Interviewer: What is the target, and where does the binder sit?

Designer: It is a cystatin domain-containing protein, and the site spans several strands and the loops around them. All structures and changes in binding here are computed predictions, with no measurement to confirm them.

Interviewer: The target's sequence is: MSSIPDAEPARPWRPQDGPRPTVWTWPRTDRPALRVMSGGQWRHASVIARQDWADGTVRYQVEVDLRGDTATRIALYQWPQPGLAVARRSAHEPTQRVDETWQGDMPHRGPVEAGPRRSGESG

The starting design, a 64-residue minibinder, is: SNYELTLKKVDEEELPDGTIVEYYIQISYDEDTDEEWRYHIREKYNPKTGKSVYDIDFNPEKIR

Backbone model:
Amino acid sequence: MSSIPDAEPARPWRPQDGPRPTVWTWPRTDRPALRVMSGGQWRHASVIARQDWADGTVRYQVEVDLRGDTATRIALYQWPQPGLAVARRSAHEPTQRVDETWQGDMPHRGPVEAGPRRSGESG
Amino acid sequence: SNYELTLKKVDEEELPDGTIVEYYIQISYDEDTDEEWRYHIREKYNPKTGKSVYDIDFNPEKIR
Repeated sequence: MSSIPDAEPARPWRPQDGPRPTVWTWPRTDRPALRVMSGGQWRHASVIARQDWADGTVRYQVEVDLRGDTATRIALYQWPQPGLAVARRSAHEPTQRVDETWQGDMPHRGPVEAGPRRSGESG
Repeated sequence: SNYELTLKKVDEEELPDGTIVEYYIQISYDEDTDEEWRYHIREKYNPKTGKSVYDIDFNPEKIR
């Protein structure tokens, strides 16, 4: 068995964690991949998104089959760590989410942003 | 120490230009705190170009 520890999952962002992360994505047809150590074995994980958190940390949201039984799940992992390795790089640079109109139009409670021109909203 | 994450596609629509918009719900369960959080996620995908934008609504809802 490998001496590399299993990858440690990260908690998803919550409002008490501070500013929202910046999210980066790749074309669906050319997503990068990671290897995730789980149960003493490297598992294949397709990278859905990279999150750059305000504290300077990088976290990858992935789809991964941790058990080898074709039942994939979603996980978040801080990069780097011993239990993570690159499996495949994308040929494309990732794209930052840039559609700010959804911040003001979403049915969910948006915390602070109404629109780019209305700084100081409610305040 | 385990955070259980699930992601379920809950809807899909095609825009007039052929872009596919897929809607997901992510549920996060934290065993240590017994908290459950719901995230709304949207992916816009253009099948002609392969480009996609994956958008996480960082206004999650605490379920319990």

The first variant has proline in place of Leu5 and tyrosine in place of Leu7, on the binder's first strand. Both leucines touch target Ile74, and Leu5 also meets target Pro12 and Ala75. Is that an upgrade?

Designer: No, it's a predicted downgrade, with no reliable pose. Proline may disrupt the strand, but the two effects can't be separated.

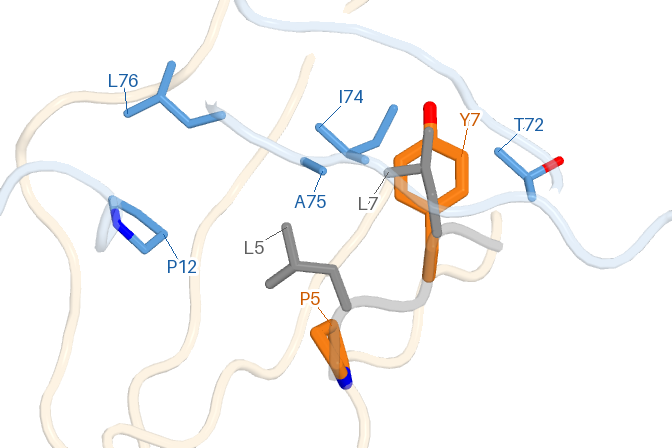
Proline in place of Leu5 and tyrosine in place of Leu7 near target Pro12 and Ile74, with old side chains gray, new ones orange and target residues blue. Each close-up shows one of several predicted models, with close polar atoms joined by dashes; the text goes by what most predictions agree on, which may be fewer bonds.

Interviewer: Next, tryptophan in place of Glu4, which has no steady contact, and asparagine in place of Gly50, whose backbone hydrogen-bonds to that of target Arg28. Keep or toss?

Designer: Toss; predicted binding worsens, and the binder's placement is uncertain. That close backbone approach may need glycine, though the tryptophan could also be responsible.

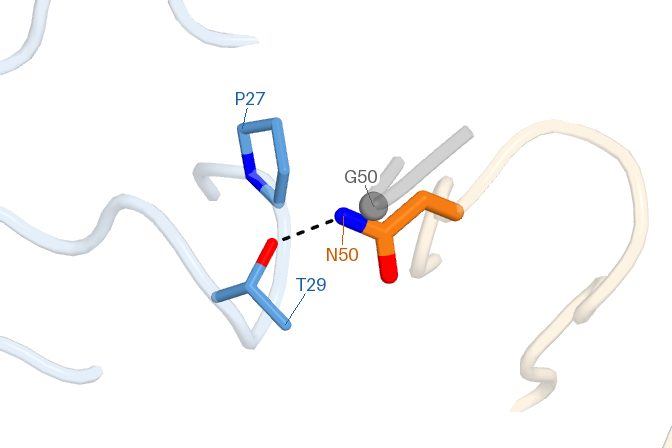
Asparagine in place of Gly50, near target Pro27 and Thr29.

Interviewer: Binder Tyr3 lies against target Ala10 and Arg11, hydrogen-bonding to the latter. Weaker or stronger with aspartate in its place?

Designer: Weaker in the prediction, with no dependable pose. Aspartate might pair with arginine, but probably can't replace the ring's packing.

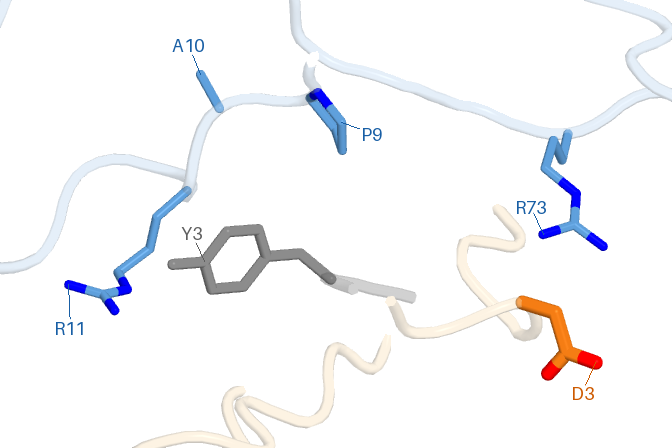
Aspartate in place of Tyr3, overlaid on the earlier pose near target Ala10 and Arg11.

Interviewer: Is glycine in place of Val53, which touches target Arg97, an upgrade over the incumbent?

Designer: No, it's computed as a sideways move, so valine stays. The pose shifts, the glycine grazes target Trp102, and binder Tyr3 loses its hydrogen bond. The valine's contact seems dispensable.

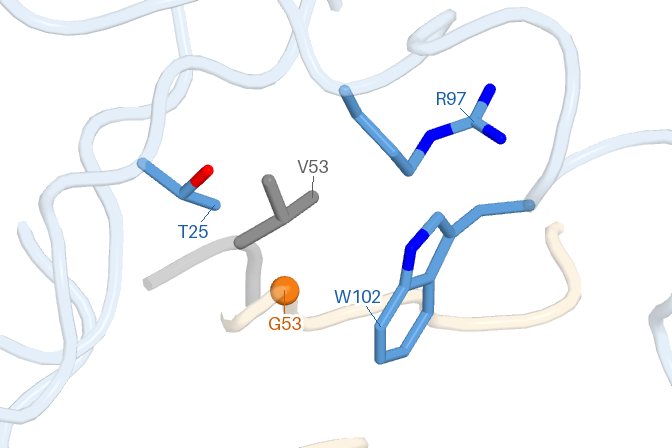
Glycine in place of Val53, near target Arg97 and Trp102.

Interviewer: Take tyrosine in place of Glu22, which salt-bridges target Arg28, and valine in place of Arg42, which leans on target Trp102. Keep or toss?

Designer: Toss; modelled binding worsens, and no clear pose emerges. Losing the charge pair is a plausible cause, but it isn't isolated.

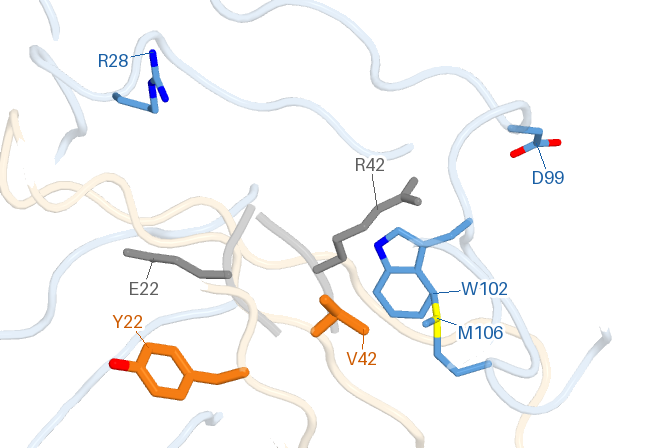
Tyrosine in place of Glu22 and valine in place of Arg42, near target Arg28 and Trp102.

Interviewer: And just tryptophan in place of Arg42, at that same Trp102 contact: weaker or stronger?

Designer: Neither, by prediction, and the incumbent stands. The binder shifts and the new ring finds no steady partner, suggesting that the arginine contributes little here.

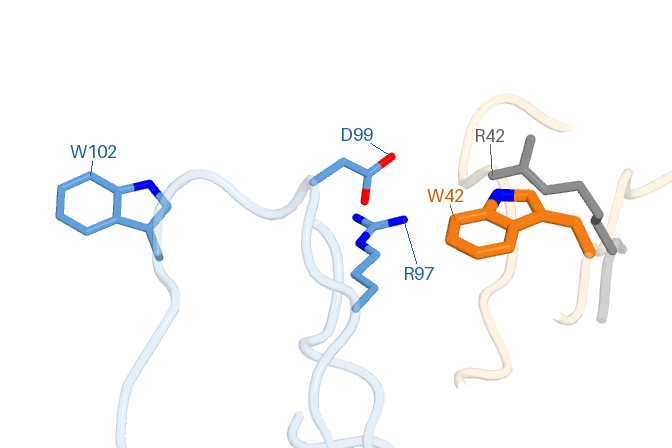
Tryptophan in place of Arg42, near target Arg97 and Trp102.

Interviewer: On the binder's second strand, Gln26 hydrogen-bonds to target Gln61. Is arginine in its place an upgrade?

Designer: No, a downgrade is expected, and the pose is unresolved. A longer, positive side chain may fit poorly against this arginine-rich target.

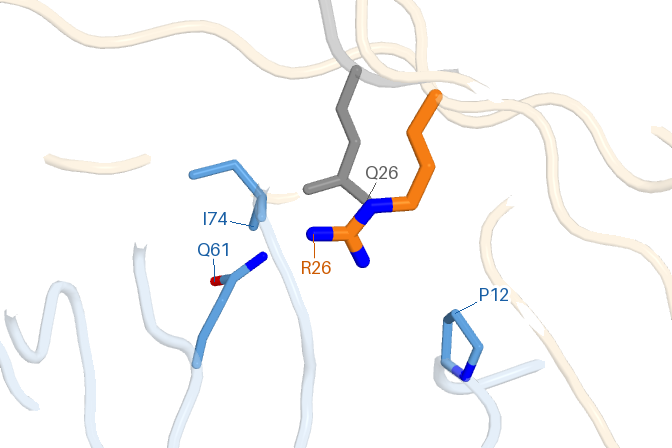
Arginine in place of Gln26, near target Gln61 and Ile74.

Interviewer: Alanine in place of Ser52, a fourth-strand residue that hydrogen-bonds to the backbone of target Trp26 and Arg28: keep or toss?

Designer: Keep; predicted binding improves, making this the incumbent. The alanine's backbone bonds to target Thr25 in a shifted pose. Binder Tyr23 reaches target Pro107 and binder Lys44 pairs with target Glu100, while binder Tyr39 stops packing against target Trp13. Removing the hydroxyl may let the binder settle more favorably.

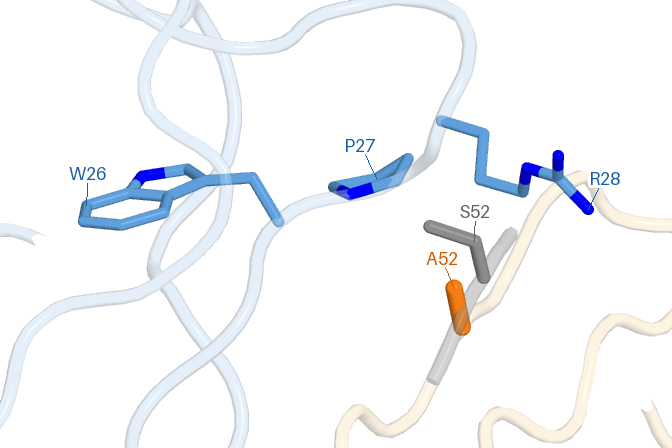
Alanine in place of Ser52, near target Trp26 and Arg28.

Interviewer: Now tryptophan in place of Asp30, which salt-bridges target Arg11, and histidine in place of Arg42, still against target Trp102. Weaker or stronger?

Designer: Far weaker, as computed, with no trustworthy pose. Since position 42 tolerates tryptophan in the starting design, I suspect the lost salt bridge or the added bulk at 30.

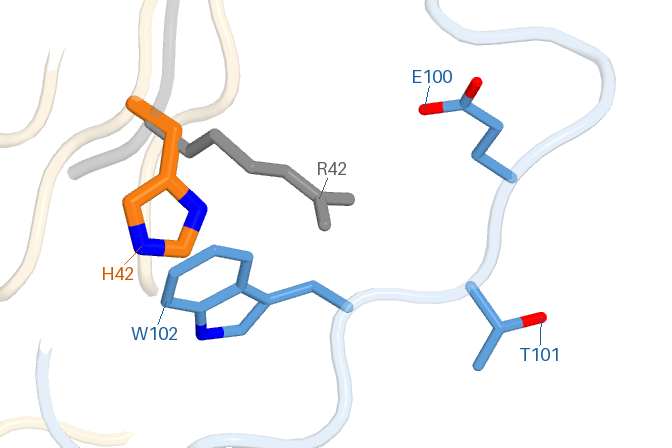
Histidine in place of Arg42, overlaid on the earlier pose near target Glu100 and Trp102.

Interviewer: What about lysine in place of both His40 and Arg42, third-strand residues touching target Trp102? An upgrade?

Designer: No, a predicted downgrade. The pose moves, neither lysine holds a contact, and binder Asp57 leaves Trp102 too. Lysines lack the flat groups that may suit that ring.

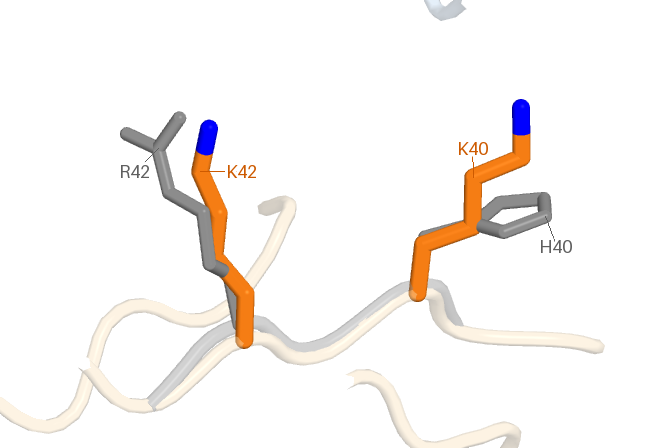
Lysine in place of His40 and Arg42, with the old binder overlaid on the new pose and no target residue close enough to draw.

Interviewer: In the binder's loop, Asp57 touches target Trp102 and hydrogen-bonds to the backbone of target Gly104. Alanine in its place: keep or toss?

Designer: Toss; binding is expected to worsen. Alanine makes no lasting contact, and the shifted binder also loses packing against target Pro107 and Trp102 and a salt bridge to target Arg31. The aspartate appears to steady this pose.

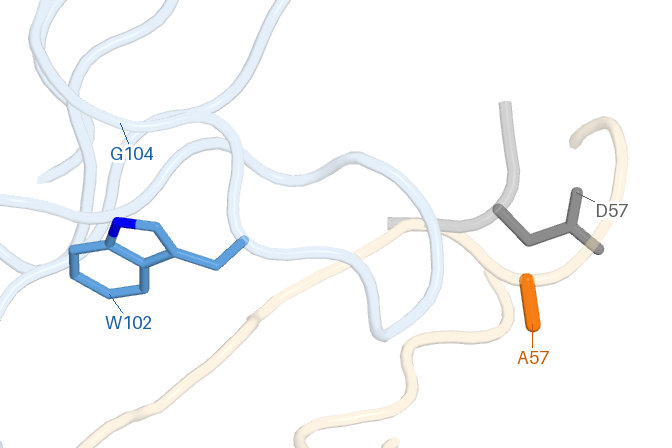
Alanine in place of Asp57, near target Trp102 and Gly104.

Interviewer: Binder Phe58 nestles among target Trp13, Arg20, Pro21 and Val23, its backbone bonding to Arg20. Weaker or stronger with proline in its place?

Designer: Weaker, as modelled. Proline touches target Arg20 and Trp102 in a changed pose. Elsewhere contacts are traded: binder Asp55 gains a salt bridge to Arg20, while binder Leu7 leaves target Ile74. The gains apparently don't cover the lost packing.

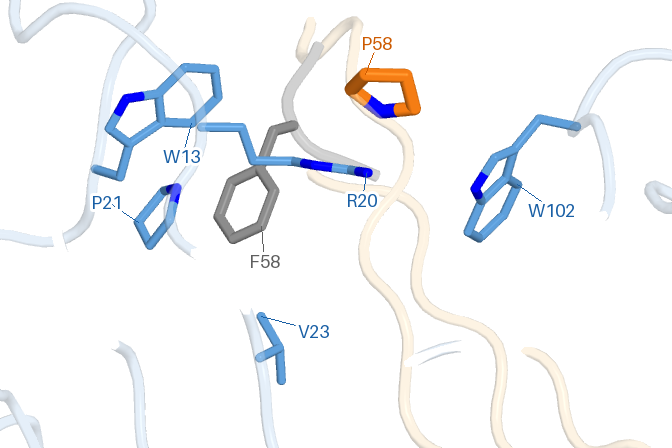
Proline in place of Phe58, near target Trp13, Arg20 and Trp102.

Interviewer: Consider alanine in place of Tyr3, still against target Ala10 and Arg11, with phenylalanine in place of Glu36, which has no regular partner. An upgrade?

Designer: No, a large predicted downgrade, without a convincing pose. That fits the aspartate result in suggesting the tyrosine ring matters, although the phenylalanine may contribute.

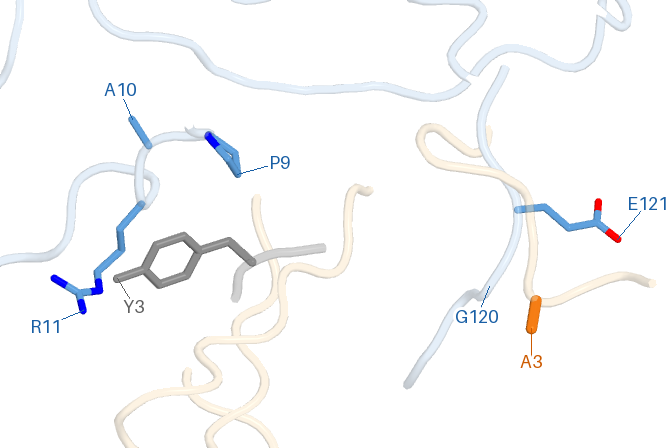
Alanine in place of Tyr3, overlaid on the earlier pose near target Pro9, Ala10 and Arg11.

Interviewer: Isoleucine in place of Leu5, which rests on target Pro12, Ile74 and Ala75: keep or toss?

Designer: Keep; computed binding improves, so it joins the incumbent. The partners are unchanged and don't explain the gain. Isoleucine branches close to the backbone, which generally suits strands and may help here.

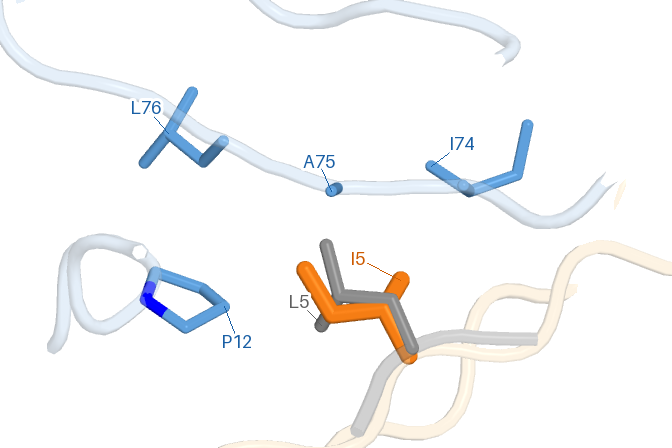
Isoleucine in place of Leu5, near target Pro12, Ile74 and Ala75.

Interviewer: Next is tyrosine in place of Glu43, which touches target Arg28 and salt-bridges target Arg31, with proline again in place of Phe58, amid its same four neighbors. Weaker or stronger?

Designer: Stronger in the prediction, and both carry forward. The tyrosine lies against Arg28 and hydrogen-bonds to its backbone, while the proline touches target Arg20. Packing is gained at target Pro12, Trp13 and Pro27 and lost at target Met106 and Pro107. Given proline's result alone, tyrosine is the likelier contributor, but the surrounding design differs and no variant isolates it.

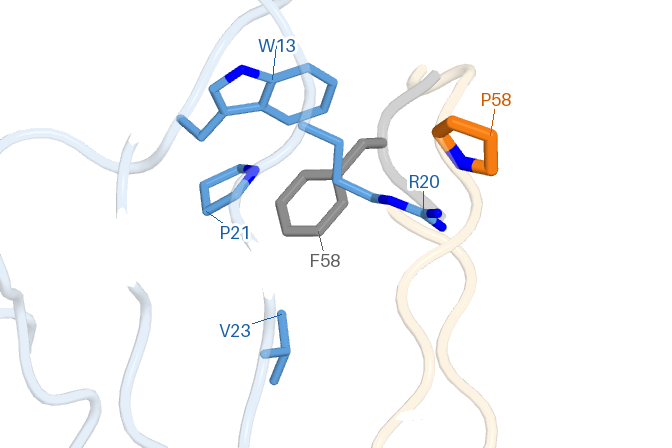
Proline in place of Phe58, near target Trp13, Arg20, Pro21 and Val23.

Interviewer: Then phenylalanine in place of Tyr45, which contacts target Pro27, and alanine in place of Asp57, now only brushing target Arg20. An upgrade?

Designer: Yes, a predicted upgrade, and the new incumbent. Phenylalanine covers target Pro27 and Arg28. The alanine and binder Tyr23 meet target Trp102, and binder Asp11 bonds to target His108, though polar links to target Gln61 and Arg20 go. The aspartate has already lost its Gly104 bond, which may make it cheaper to replace now. Neither replacement can take sole credit.

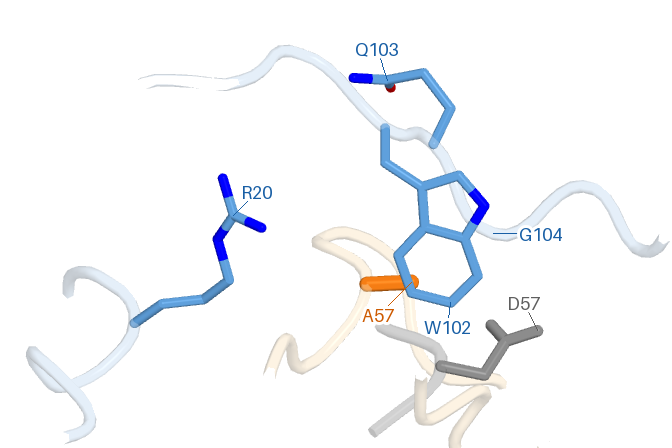
Alanine in place of Asp57, near target Arg20 and Trp102.

Interviewer: Binder His40 now touches target Trp102, Gly104 and Met106, hydrogen-bonding to the glycine's backbone. Asparagine in its place: keep or toss?

Designer: Either. Predicted binding is about the same, so histidine stays. Asparagine retains the hydrogen bond and the Met106 contact, which may suffice despite losses elsewhere at target Ile74 and His108.

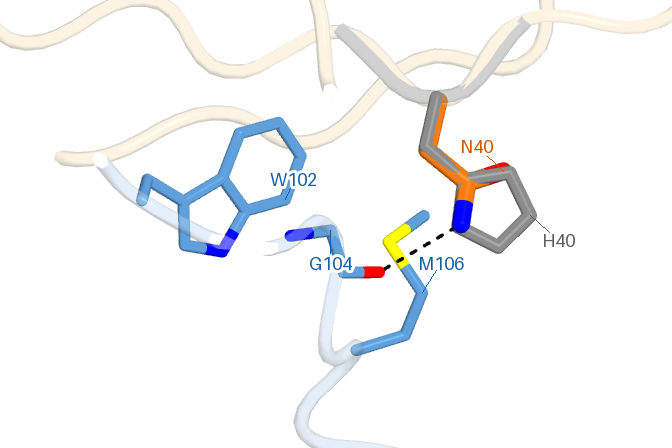
Asparagine in place of His40, near target Trp102, Gly104 and Met106.

Interviewer: Binder Tyr54 covers target Val23, Thr25 and Ile48 and hydrogen-bonds to target Gln61. Weaker or stronger with leucine in its place?

Designer: Neither, as computed, and the incumbent holds. Leucine keeps the Val23 and Thr25 contacts. Binder Tyr43 loses a hydrogen bond, but binder Gln26 and Tyr24 gain bonds to target Gln61 and Arg28 respectively, perhaps compensating.

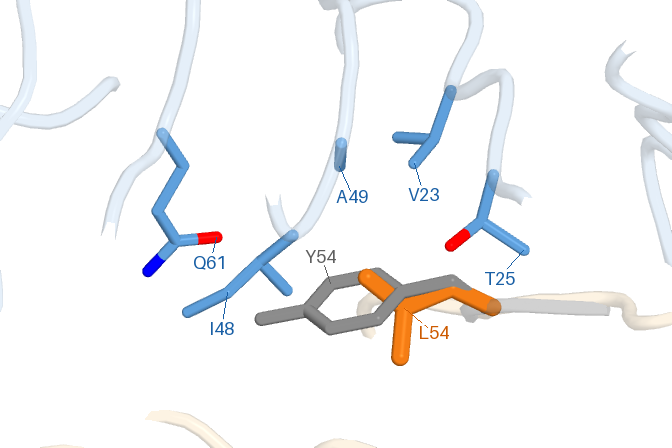
Leucine in place of Tyr54, near target Val23, Thr25 and Ile48.

Interviewer: Take phenylalanine in place of Ile25, which skims target Met106, and tyrosine in place of Pro58, which meets target Arg20 and Gln103. An upgrade?

Designer: No, a steep predicted downgrade. The phenylalanine finds no steady partner, and the tyrosine only grazes Arg20. Binder Asp11 and Tyr23 let go of target His108 and Trp102, and binder Arg42 ends up near the like-charged target Arg97. The extra bulk may unsettle this side of the interface.

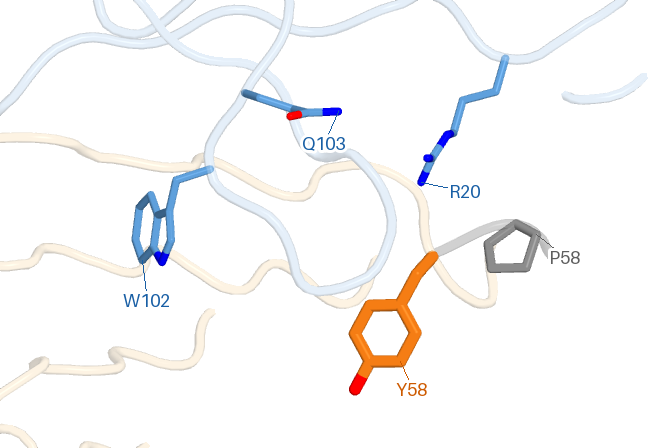
Tyrosine in place of Pro58, near target Arg20 and Gln103.

Interviewer: Which design comes out best overall?

Designer: The one with isoleucine in place of Leu5, tyrosine in place of Glu43, phenylalanine in place of Tyr45, alanine in place of both Ser52 and Asp57, and proline in place of Phe58. It is predicted to bind far better than the start, with a confidently modelled interface.

Its sequence is: SNYEITLKKVDEEELPDGTIVEYYIQISYDEDTDEEWRYHIRYKFNPKTGKAVYDIAPNPEKIR

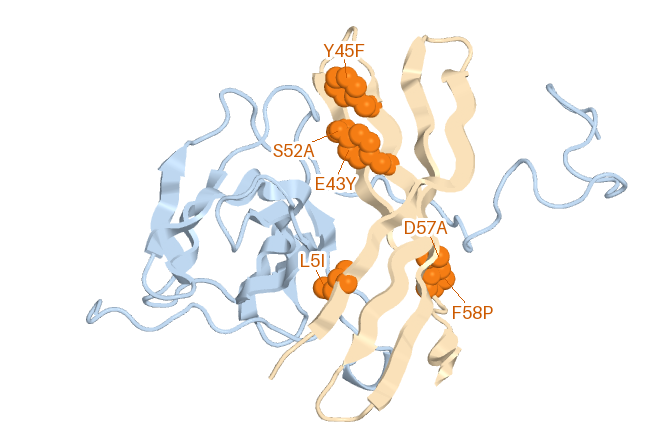
The final complex, with the target pale blue, the binder pale orange and side chains that differ from the start as orange spheres.

Interviewer: So what does this target want from a binder?

Designer: On the binder's first strand, the predictions favor tyrosine at 3, along target Pro9 through Pro12, and isoleucine over leucine at 5, against target Pro12, Ile74 and Ala75. They also favor alanine over serine at 52. Aromatic rings at binder 43 and 45, around target Pro27 and Arg28, do well together with compact alanine and proline at 57 and 58, beside target Trp102 and Arg20. Those two loop replacements depend on context, since each alone lowers predicted binding in an earlier design.

The predictions also lean toward keeping acids at binder 22 and 30, opposite target Arg28 and Arg11, and glycine at binder 50, though that evidence comes from paired replacements. Binder positions 40, 42, 53 and 54 each allow some latitude. What the predictions disfavor in the binder is removing the ring at 3, arginine at 26, lysines at both 40 and 42, proline at 5 with tyrosine at 7, and bulky rings added together at 25 and 58.